Client: The target is the divalent-cation tolerance protein CutA from Paracoccaceae: MILRLLTYLSSPEAARALATALLDARLIACANIGPAVESHYTWDGARQVDAETQLWLKTRTDLRDRVMAEITRLHPYEVPLIAADEIDVNADYAAWVSDQTR

The starting nanobody, numbered sequentially, is: EVQLQASGGGFVQPGGSLRLSCAASGAISKIYAMGWFRQAPGKEREFVSAIQVILVETHYYADSVKGRFTISRDNSKNTVYLQMNSLRAEDTATYYCAWVRKRFPNHYETYWGQGTQVTVSS

This is the structural model for those sequences.
């Protein structure tokens, strides 16, 4: 079992920068920078449509609080989504995740 | 609440140098960028320089000041600096520091400091 995290950034460059910082700190094993998405929401009573870049992260389950704190600290937004779920994966991948986050 | 204190202005001859500083105090929230704007009498406030401080540090300069002005910061003191070299009469203005929060993808909030006067005259 490993931890998977999801956050969004305003550009692929920002997603790469966040992923690089977390990899260098050995807080994650892998980052997947996903496609641009349309984010629809209401802000100050007005409907917004913005492009965002999806970012998936994989790490150890026991690093949850540390990784979420570091994402919060580094994230350009004051109000970012930082979602996390535990997922079952093949054993070799889980071992690799443990090795990369030592 | 963040309070911004700009200082370092003064009178200087053309070709001279000044260093402006802007210190933040109070309840400090996440800061996305810090920068300098200036306003001459009867003119609109114009961009001078900025430093993006979150994730990847990036320095920005208006064309009119490139090569003469340098923006920098001291992270331990929540302070941003503007080193102004080779000053010209047209640099005369009130200089304002600004700190920027990025609330959400395209939503920014700017805090302004009180201005500091820079006068370049022979």
């Amino acid at each position: 079992m490993i931890l998977r995290l999801l956050t969004y950034l305003s550009s692929p460059e920002a997603a790469r920068a966040l992923a690089t910082a977390l990899l260098d700190a050995r807080l994650i094993a892998c980052a997947n920078i996903g496609p641009a998405v349309e984010s629809h929401y209401t802000w100050d009573g007005a409907r917004q449509v913005d492009a965002e870049t999806q970012l998936w992260l994989k790490t150890r389950t026991d690093l949850r609080d540390r990784v979420m704190a570091e994402i919060t600290r580094l994230h350009p937004y004051e109000v970012p989504l930082i979602a996390a779920d535990e997922i079952d994966v093949n054993a070799d991948y889980a071992a690799w995740v443990s090795d990369q986050t030592r | 609440e963040v309070q911004l204190q700009a200082s370092g202005g003064g009178f200087v001859q053309p070709g001279g140098s000044l260093r402006l500083s802007c210190a933040a105090s109070g309840a400090i929230s996440k800061i996305y960028a810090m920068g300098w704007f200036r306003q001459a009498p009867g003119k609109e406030r114009e961009f001078v320089s900025a430093i993006q401080v979150i994730l990847v540090e990036t320095h920005y300069y208006a064309d009119s000041v490139k090569g003469r002005f340098t923006i920098s910061r001291d992270n331990s003191k929540n302070t941003v600096y503007l080193q102004m070299n080779s000053l010209r009469a047209e640099d005369t203005a009130t200089y304002y520091c600004a700190w920027v929060r990025k609330r959400f993808p395209n939503h920014y909030e700017t805090y302004w400091g009180q201005g500091t006067q820079v006068t370049v005259s022979s």

Consultant: All structures and effects of sequence changes here are inferred from computational predictions, not measured.

Client: Would Ser29Leu, Arg101Tyr and Phe104Arg together be considered affinity-maturing?

Consultant: No, they erode predicted affinity. This mutant has no reliable placement on the target. Originally, binder Ser29 has no stable contact, Arg101 forms a salt bridge with target Glu78, and Phe104 lies against target Tyr41, Trp43 and Val79. Losing the charge pair or the aromatic packing could be responsible.

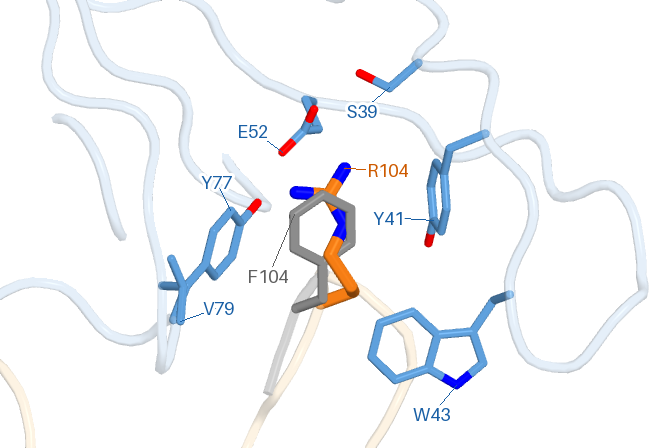
Phe104Arg near target Tyr41, Trp43 and Val79, with the old side chain gray, the new one orange and target residues blue. In every panel, a dashed line is a polar contact in that particular model; the text follows the consensus of the predictions, so the two can differ.

Client: What is the expected binding outcome of Ile54Ala, Arg101Glu and Pro105Ile?

Consultant: Probably diminished binding. Alanine at binder position 54 no longer reaches target Leu74 and Pro76, and Glu101 puts a negative charge beside target Glu78. Ile105 trades proline's contacts with target Asp50, Glu52 and Tyr77 for Tyr41. Repulsion is a plausible cause, though not an isolated one.

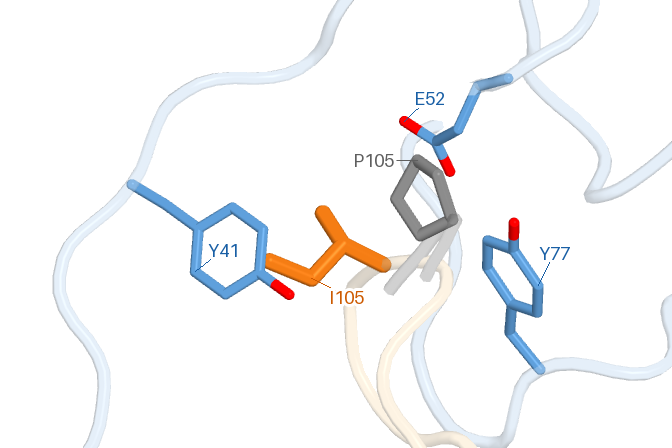
Pro105Ile near target Tyr41, Glu52 and Tyr77, with the old binder laid onto the new pose.

Client: Does binding get worse or better with Pro105Ala alone?

Consultant: Most likely neither. Alanine only grazes the target residues that proline rests on, and binder Asn106 loses its hydrogen bond to target Asp50. New contacts, from binder Ser29 to target Glu78 and binder Phe104 to target Tyr77, may compensate. The starting design remains the template.

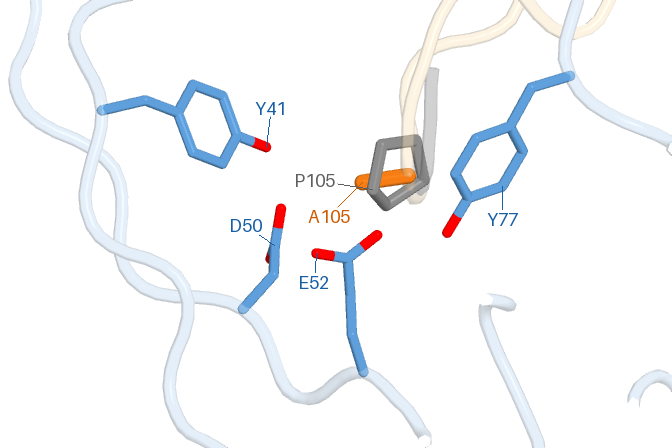
Pro105Ala beside target Tyr41, Asp50, Glu52 and Tyr77.

Client: What happens when the binder carries Lys30Ser, Tyr32Met and Leu55Arg?

Consultant: Binding probably deteriorates sharply, and no dependable complex emerges. In the template, Lys30 hydrogen-bonds to the target backbone at Thr72, His75 and Tyr77, while Tyr32 touches target Pro76. Leu55 sits among target Ala14, Ala17, Leu18, Leu74 and Pro76, a nonpolar patch that should suit a charged arginine poorly.

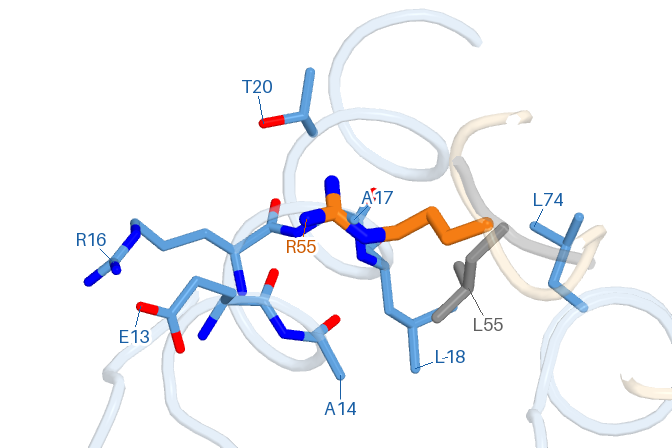
Leu55Arg near target Ala14, Ala17, Leu18 and Leu74, with the mutant laid onto the earlier pose.

Client: Would the binder bind better or worse after Val56Ile?

Consultant: Better, according to the prediction. Valine in this CDR2 position only brushes target Ala17, whereas isoleucine settles against Glu13, Ala14 and Ala17. Its extra carbon apparently extends the nonpolar contact along that target helix. This mutant becomes the template.

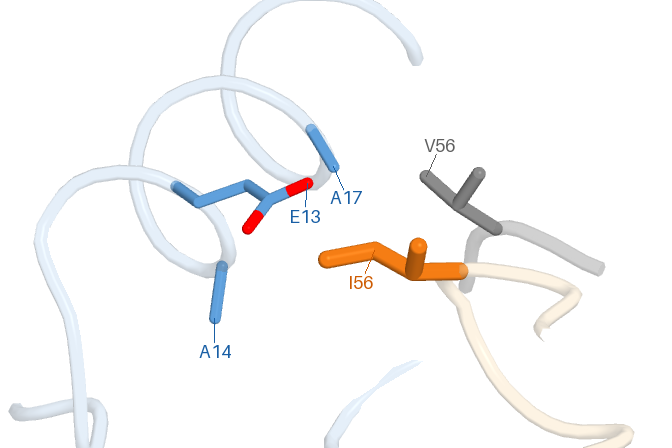
Val56Ile beside target Glu13, Ala14 and Ala17.

Client: Can Leu55Phe, Ile56Asp and Arg101Gly be regarded as beneficial for engaging the target?

Consultant: No, they are predicted to be highly detrimental, leaving the binding geometry unresolved. Phenylalanine may crowd Leu55's site, aspartate brings negative charge toward target Glu13, and glycine cannot form the salt bridge with target Glu78. Any of these could contribute.

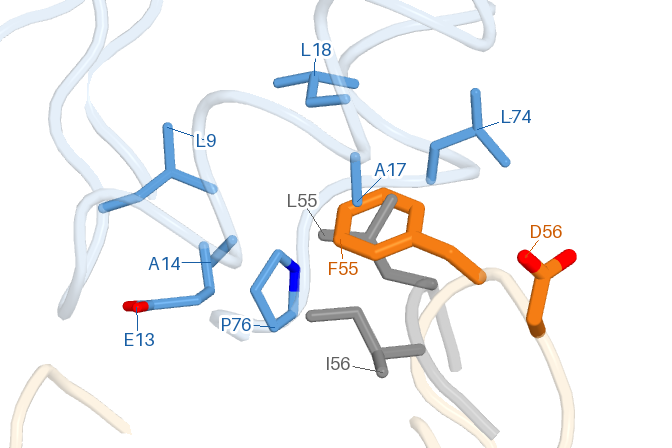
Leu55Phe and Ile56Asp near target Glu13, Ala14, Ala17 and Leu18.

Client: Would Ile56Val, Pro105Ala and His107Tyr mature affinity?

Consultant: No, computed affinity falls steeply. Val56 gives up the helix contacts. Tyr107 keeps target Trp43 and hydrogen-bonds to Asp44, but loses histidine's hold on Tyr41 and Gln48. Pro105Ala was neutral alone, so suspicion falls on the other two changes or the combination.

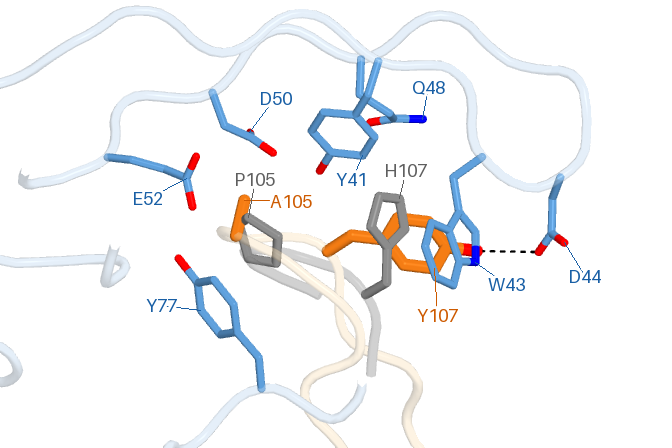
Pro105Ala and His107Tyr among target Tyr41, Trp43, Asp44, Gln48 and Asp50.

Client: What should I expect from Lys102Arg, Phe104Tyr and Glu109Tyr?

Consultant: Probably improved binding. In CDR3, Arg102 preserves lysine's hydrogen bonds to target Ser10 and the Glu78 backbone, and now touches Pro76 as well as Tyr77. Tyr104 stays against target Tyr41 and Trp43, exchanging Val79 for Tyr77. Neither residue at binder position 109 makes a lasting contact. The credit cannot be divided, and all three changes enter the template.

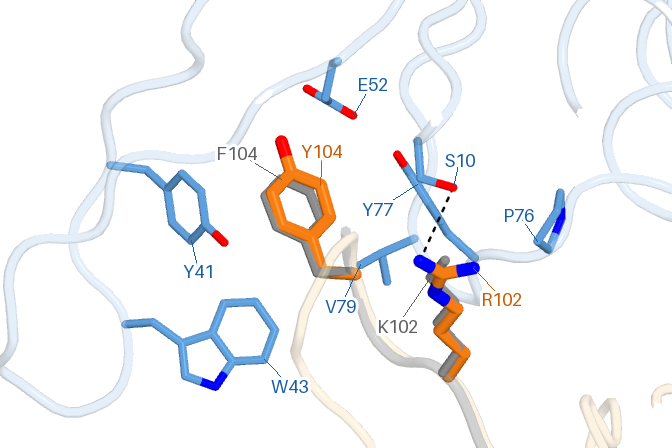
Phe104Tyr and Lys102Arg near target Ser10, Tyr41, Trp43, Pro76 and Tyr77.

Client: Does binding get worse or better with Ile28Thr and Ile54Lys?

Consultant: Better, most likely. Binder position 28 stays off the target. Lys54 replaces packing against target Leu74 and Pro76 with a hydrogen bond to the backbone of Arg73, near a helix end where free carbonyls can welcome a positive group. Binder Tyr109 gains a hydrogen bond to target Trp43, but binder Lys30 loses its backbone bonds, so the contacts explain the gain only partly. Both changes join the template.

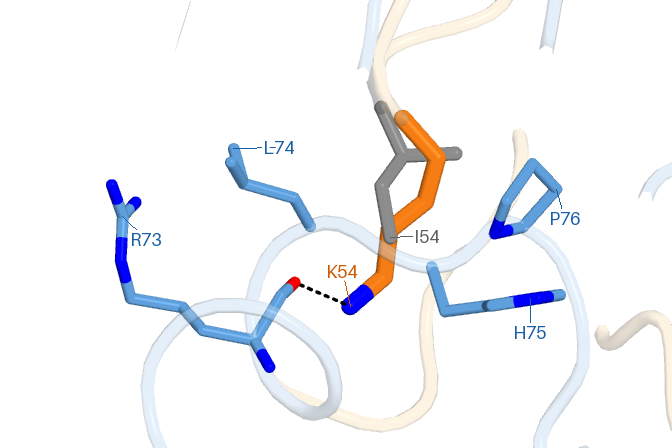
Ile54Lys beside target Arg73, Leu74, His75 and Pro76.

Client: What happens with Leu55Ile, Tyr104Phe and Asn106His?

Consultant: Binding probably deteriorates a great deal. Ile55 loses target Ala14. Phe104 retains target Tyr41 and Trp43 but not Tyr77 and Val79, both of which Tyr104 reaches in the current template. His106 lacks asparagine's hydrogen bond to target Asp50. These modest losses may add up.

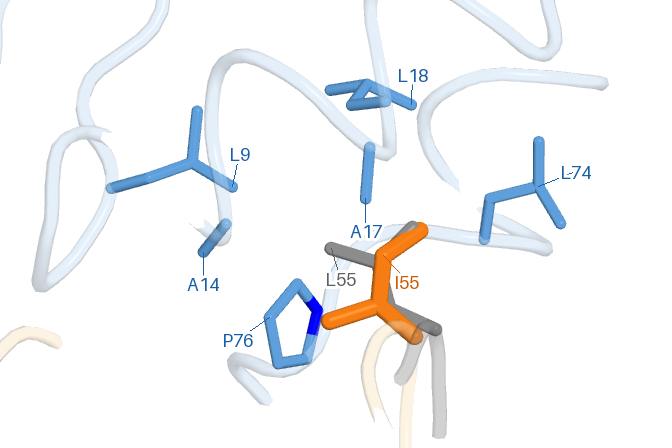
Leu55Ile among target Ala14, Ala17, Leu18 and Pro76.

Client: Would it bind better or worse after Arg101Ser, Arg102Phe and Pro105Lys?

Consultant: Much worse, the prediction suggests. Ser101 reduces the salt bridge with target Glu78 to a hydrogen bond. Phe102 keeps its backbone bond to Glu78 but loses target Ser10, Pro76 and Tyr77. Lys105 gains a salt bridge with target Glu52, which apparently cannot offset the rest.

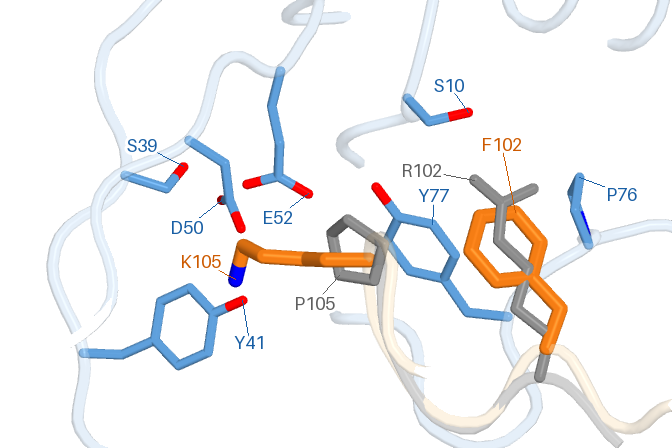
Pro105Lys and Arg102Phe near target Ser10, Glu52, Pro76 and Tyr77.

Client: Can Arg102Met and Tyr104Lys be regarded as beneficial?

Consultant: No, they are modelled as detrimental. Met102 still lies along target Pro76 and Tyr77 but drops the hydrogen bond to Ser10. Lys104 reaches target Tyr41 and Trp43 while missing Tyr77 and Val79, perhaps because a slender chain covers less than a ring.

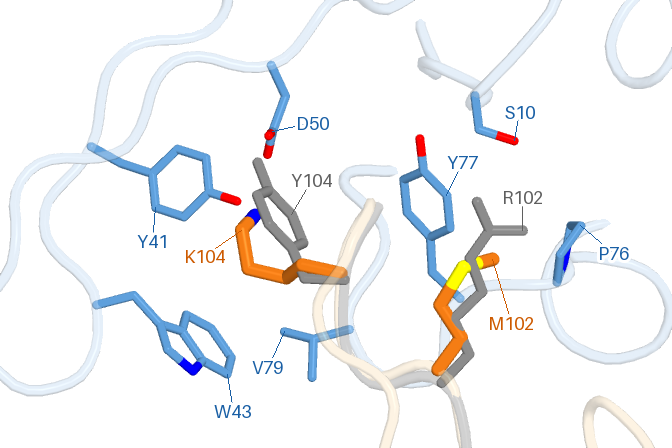
Tyr104Lys and Arg102Met near target Ser10, Tyr41, Trp43, Tyr77 and Val79.

Client: Would Leu55Met with Asn106Thr count as affinity-maturing?

Consultant: No, predicted affinity erodes badly, and the binder finds no convincing position. Methionine is nonpolar but may fit the target's Ala14, Ala17 and Leu18 patch less snugly than leucine. Threonine may be too short to repeat Asn106's bond to target Asp50.

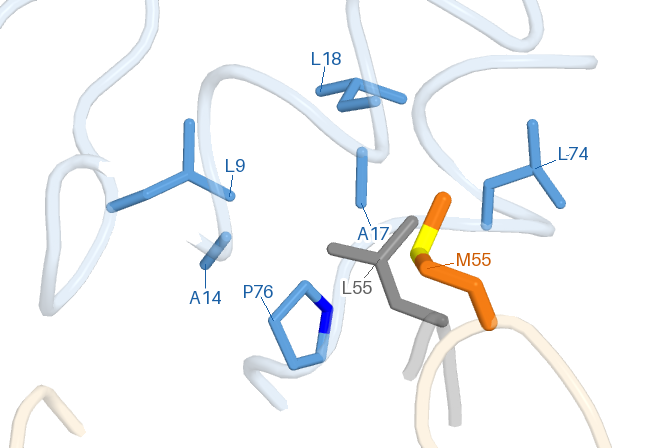
Leu55Met near target Ala14, Ala17, Leu18 and Pro76.

Client: What is the expected outcome of Tyr104Leu alone?

Consultant: Probably diminished binding. Leucine keeps target Tyr41 and Trp43 but loses Tyr77 and Val79. Binder His107 also shifts, gaining a hydrogen bond to target Gln48 while losing one to Trp43 and its packing against Tyr41. This isolated change suggests that tyrosine's broad ring both fills the site and supports the surrounding loop.

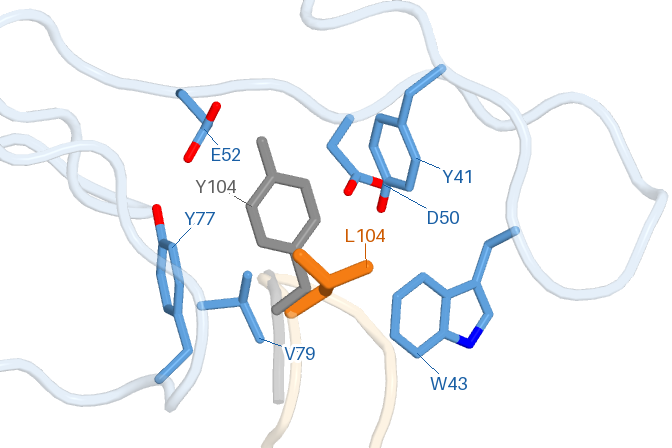
Tyr104Leu among target Tyr41, Trp43, Tyr77 and Val79.

Client: Does binding get worse or better with Lys54Glu, Arg103Trp and Tyr104Ile?

Consultant: Far worse, most likely, with no trustworthy arrangement to inspect. Glutamate cannot donate Lys54's hydrogen bond to the target backbone. Binder Arg103 normally rests on target Trp43 and pairs with Glu78, and tryptophan lacks the charge for that pairing. Isoleucine removes the ring at binder position 104.

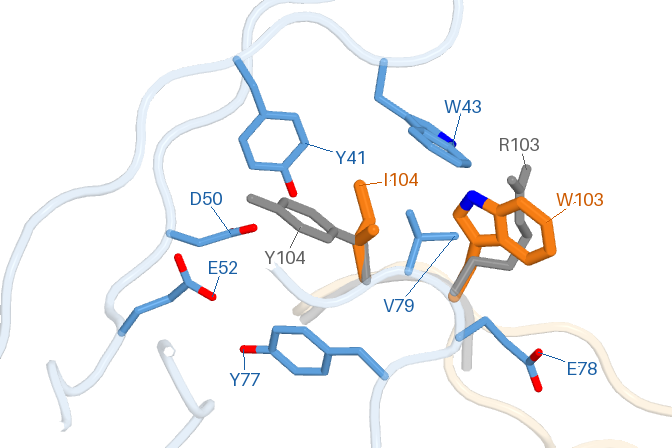
Arg103Trp and Tyr104Ile near target Tyr41, Trp43, Glu78 and Val79.

Client: What happens when the binder carries Leu55Arg and Arg103Trp?

Consultant: Binding probably deteriorates severely, and the docking is again uncertain. Arginine brings charge to Leu55's nonpolar site, while tryptophan removes a salt bridge with target Glu78. Each change appears in another poorly ranked mutant, but neither appears alone.

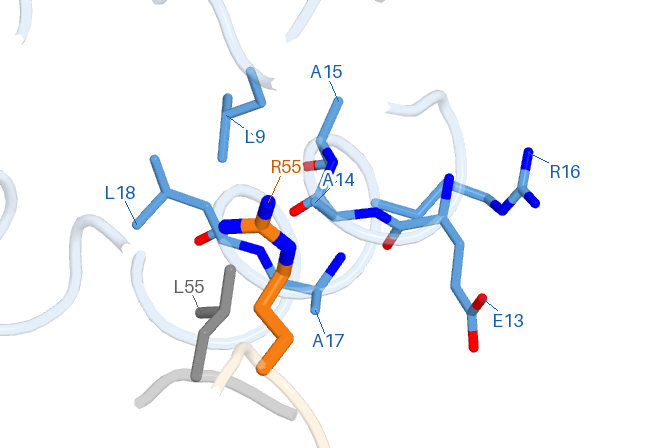
Leu55Arg near target Ala14, Ala17 and Leu18, with the mutant laid onto the earlier pose.

Client: Which design is best overall?

Consultant: The template carrying Ile28Thr, Ile54Lys, Val56Ile, Lys102Arg, Phe104Tyr and Glu109Tyr. It is predicted to bind far better than the start, with moderate confidence in its interface. Its sequence is: EVQLQASGGGFVQPGGSLRLSCAASGATSKIYAMGWFRQAPGKEREFVSAIQVKLIETHYYADSVKGRFTISRDNSKNTVYLQMNSLRAEDTATYYCAWVRRRYPNHYYTYWGQGTQVTVSS

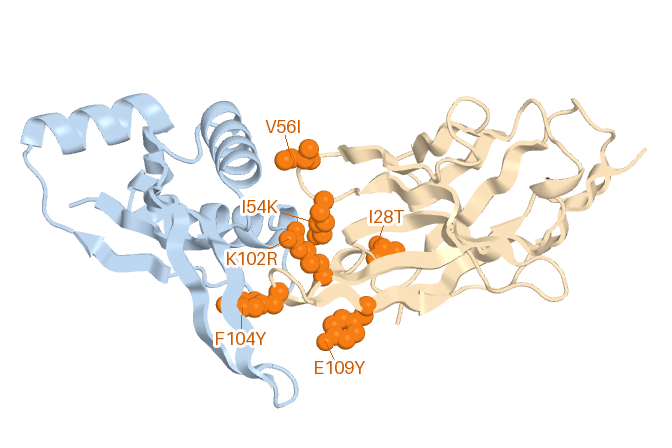
The whole final complex, with the target pale blue, the binder pale orange and side chains differing from the start as orange spheres.

Client: What does this target want from a binder?

Consultant: In CDR2, the predictions favor leucine at 55 and isoleucine at 56 against the target helix around Ala14 and Ala17, with lysine at 54 reaching the target backbone at Arg73.

In CDR3, they favor arginines at 101 and 103 paired with target Glu78, and arginine at 102 bonding to target Ser10. Tyrosine at 104 covers target Tyr41, Trp43, Tyr77 and Val79, while binder Asn106 and His107 hydrogen-bond to target Asp50 and Tyr41, respectively. Position 105 tolerated alanine in the starting design.

They disfavor replacing Leu55, putting acidic residues near target Glu13 or Glu78, and removing the positive charges at 101 to 103 or the ring at 104. The evidence is clearest for Ile56 and Tyr104, since the other preferences rest on combined changes.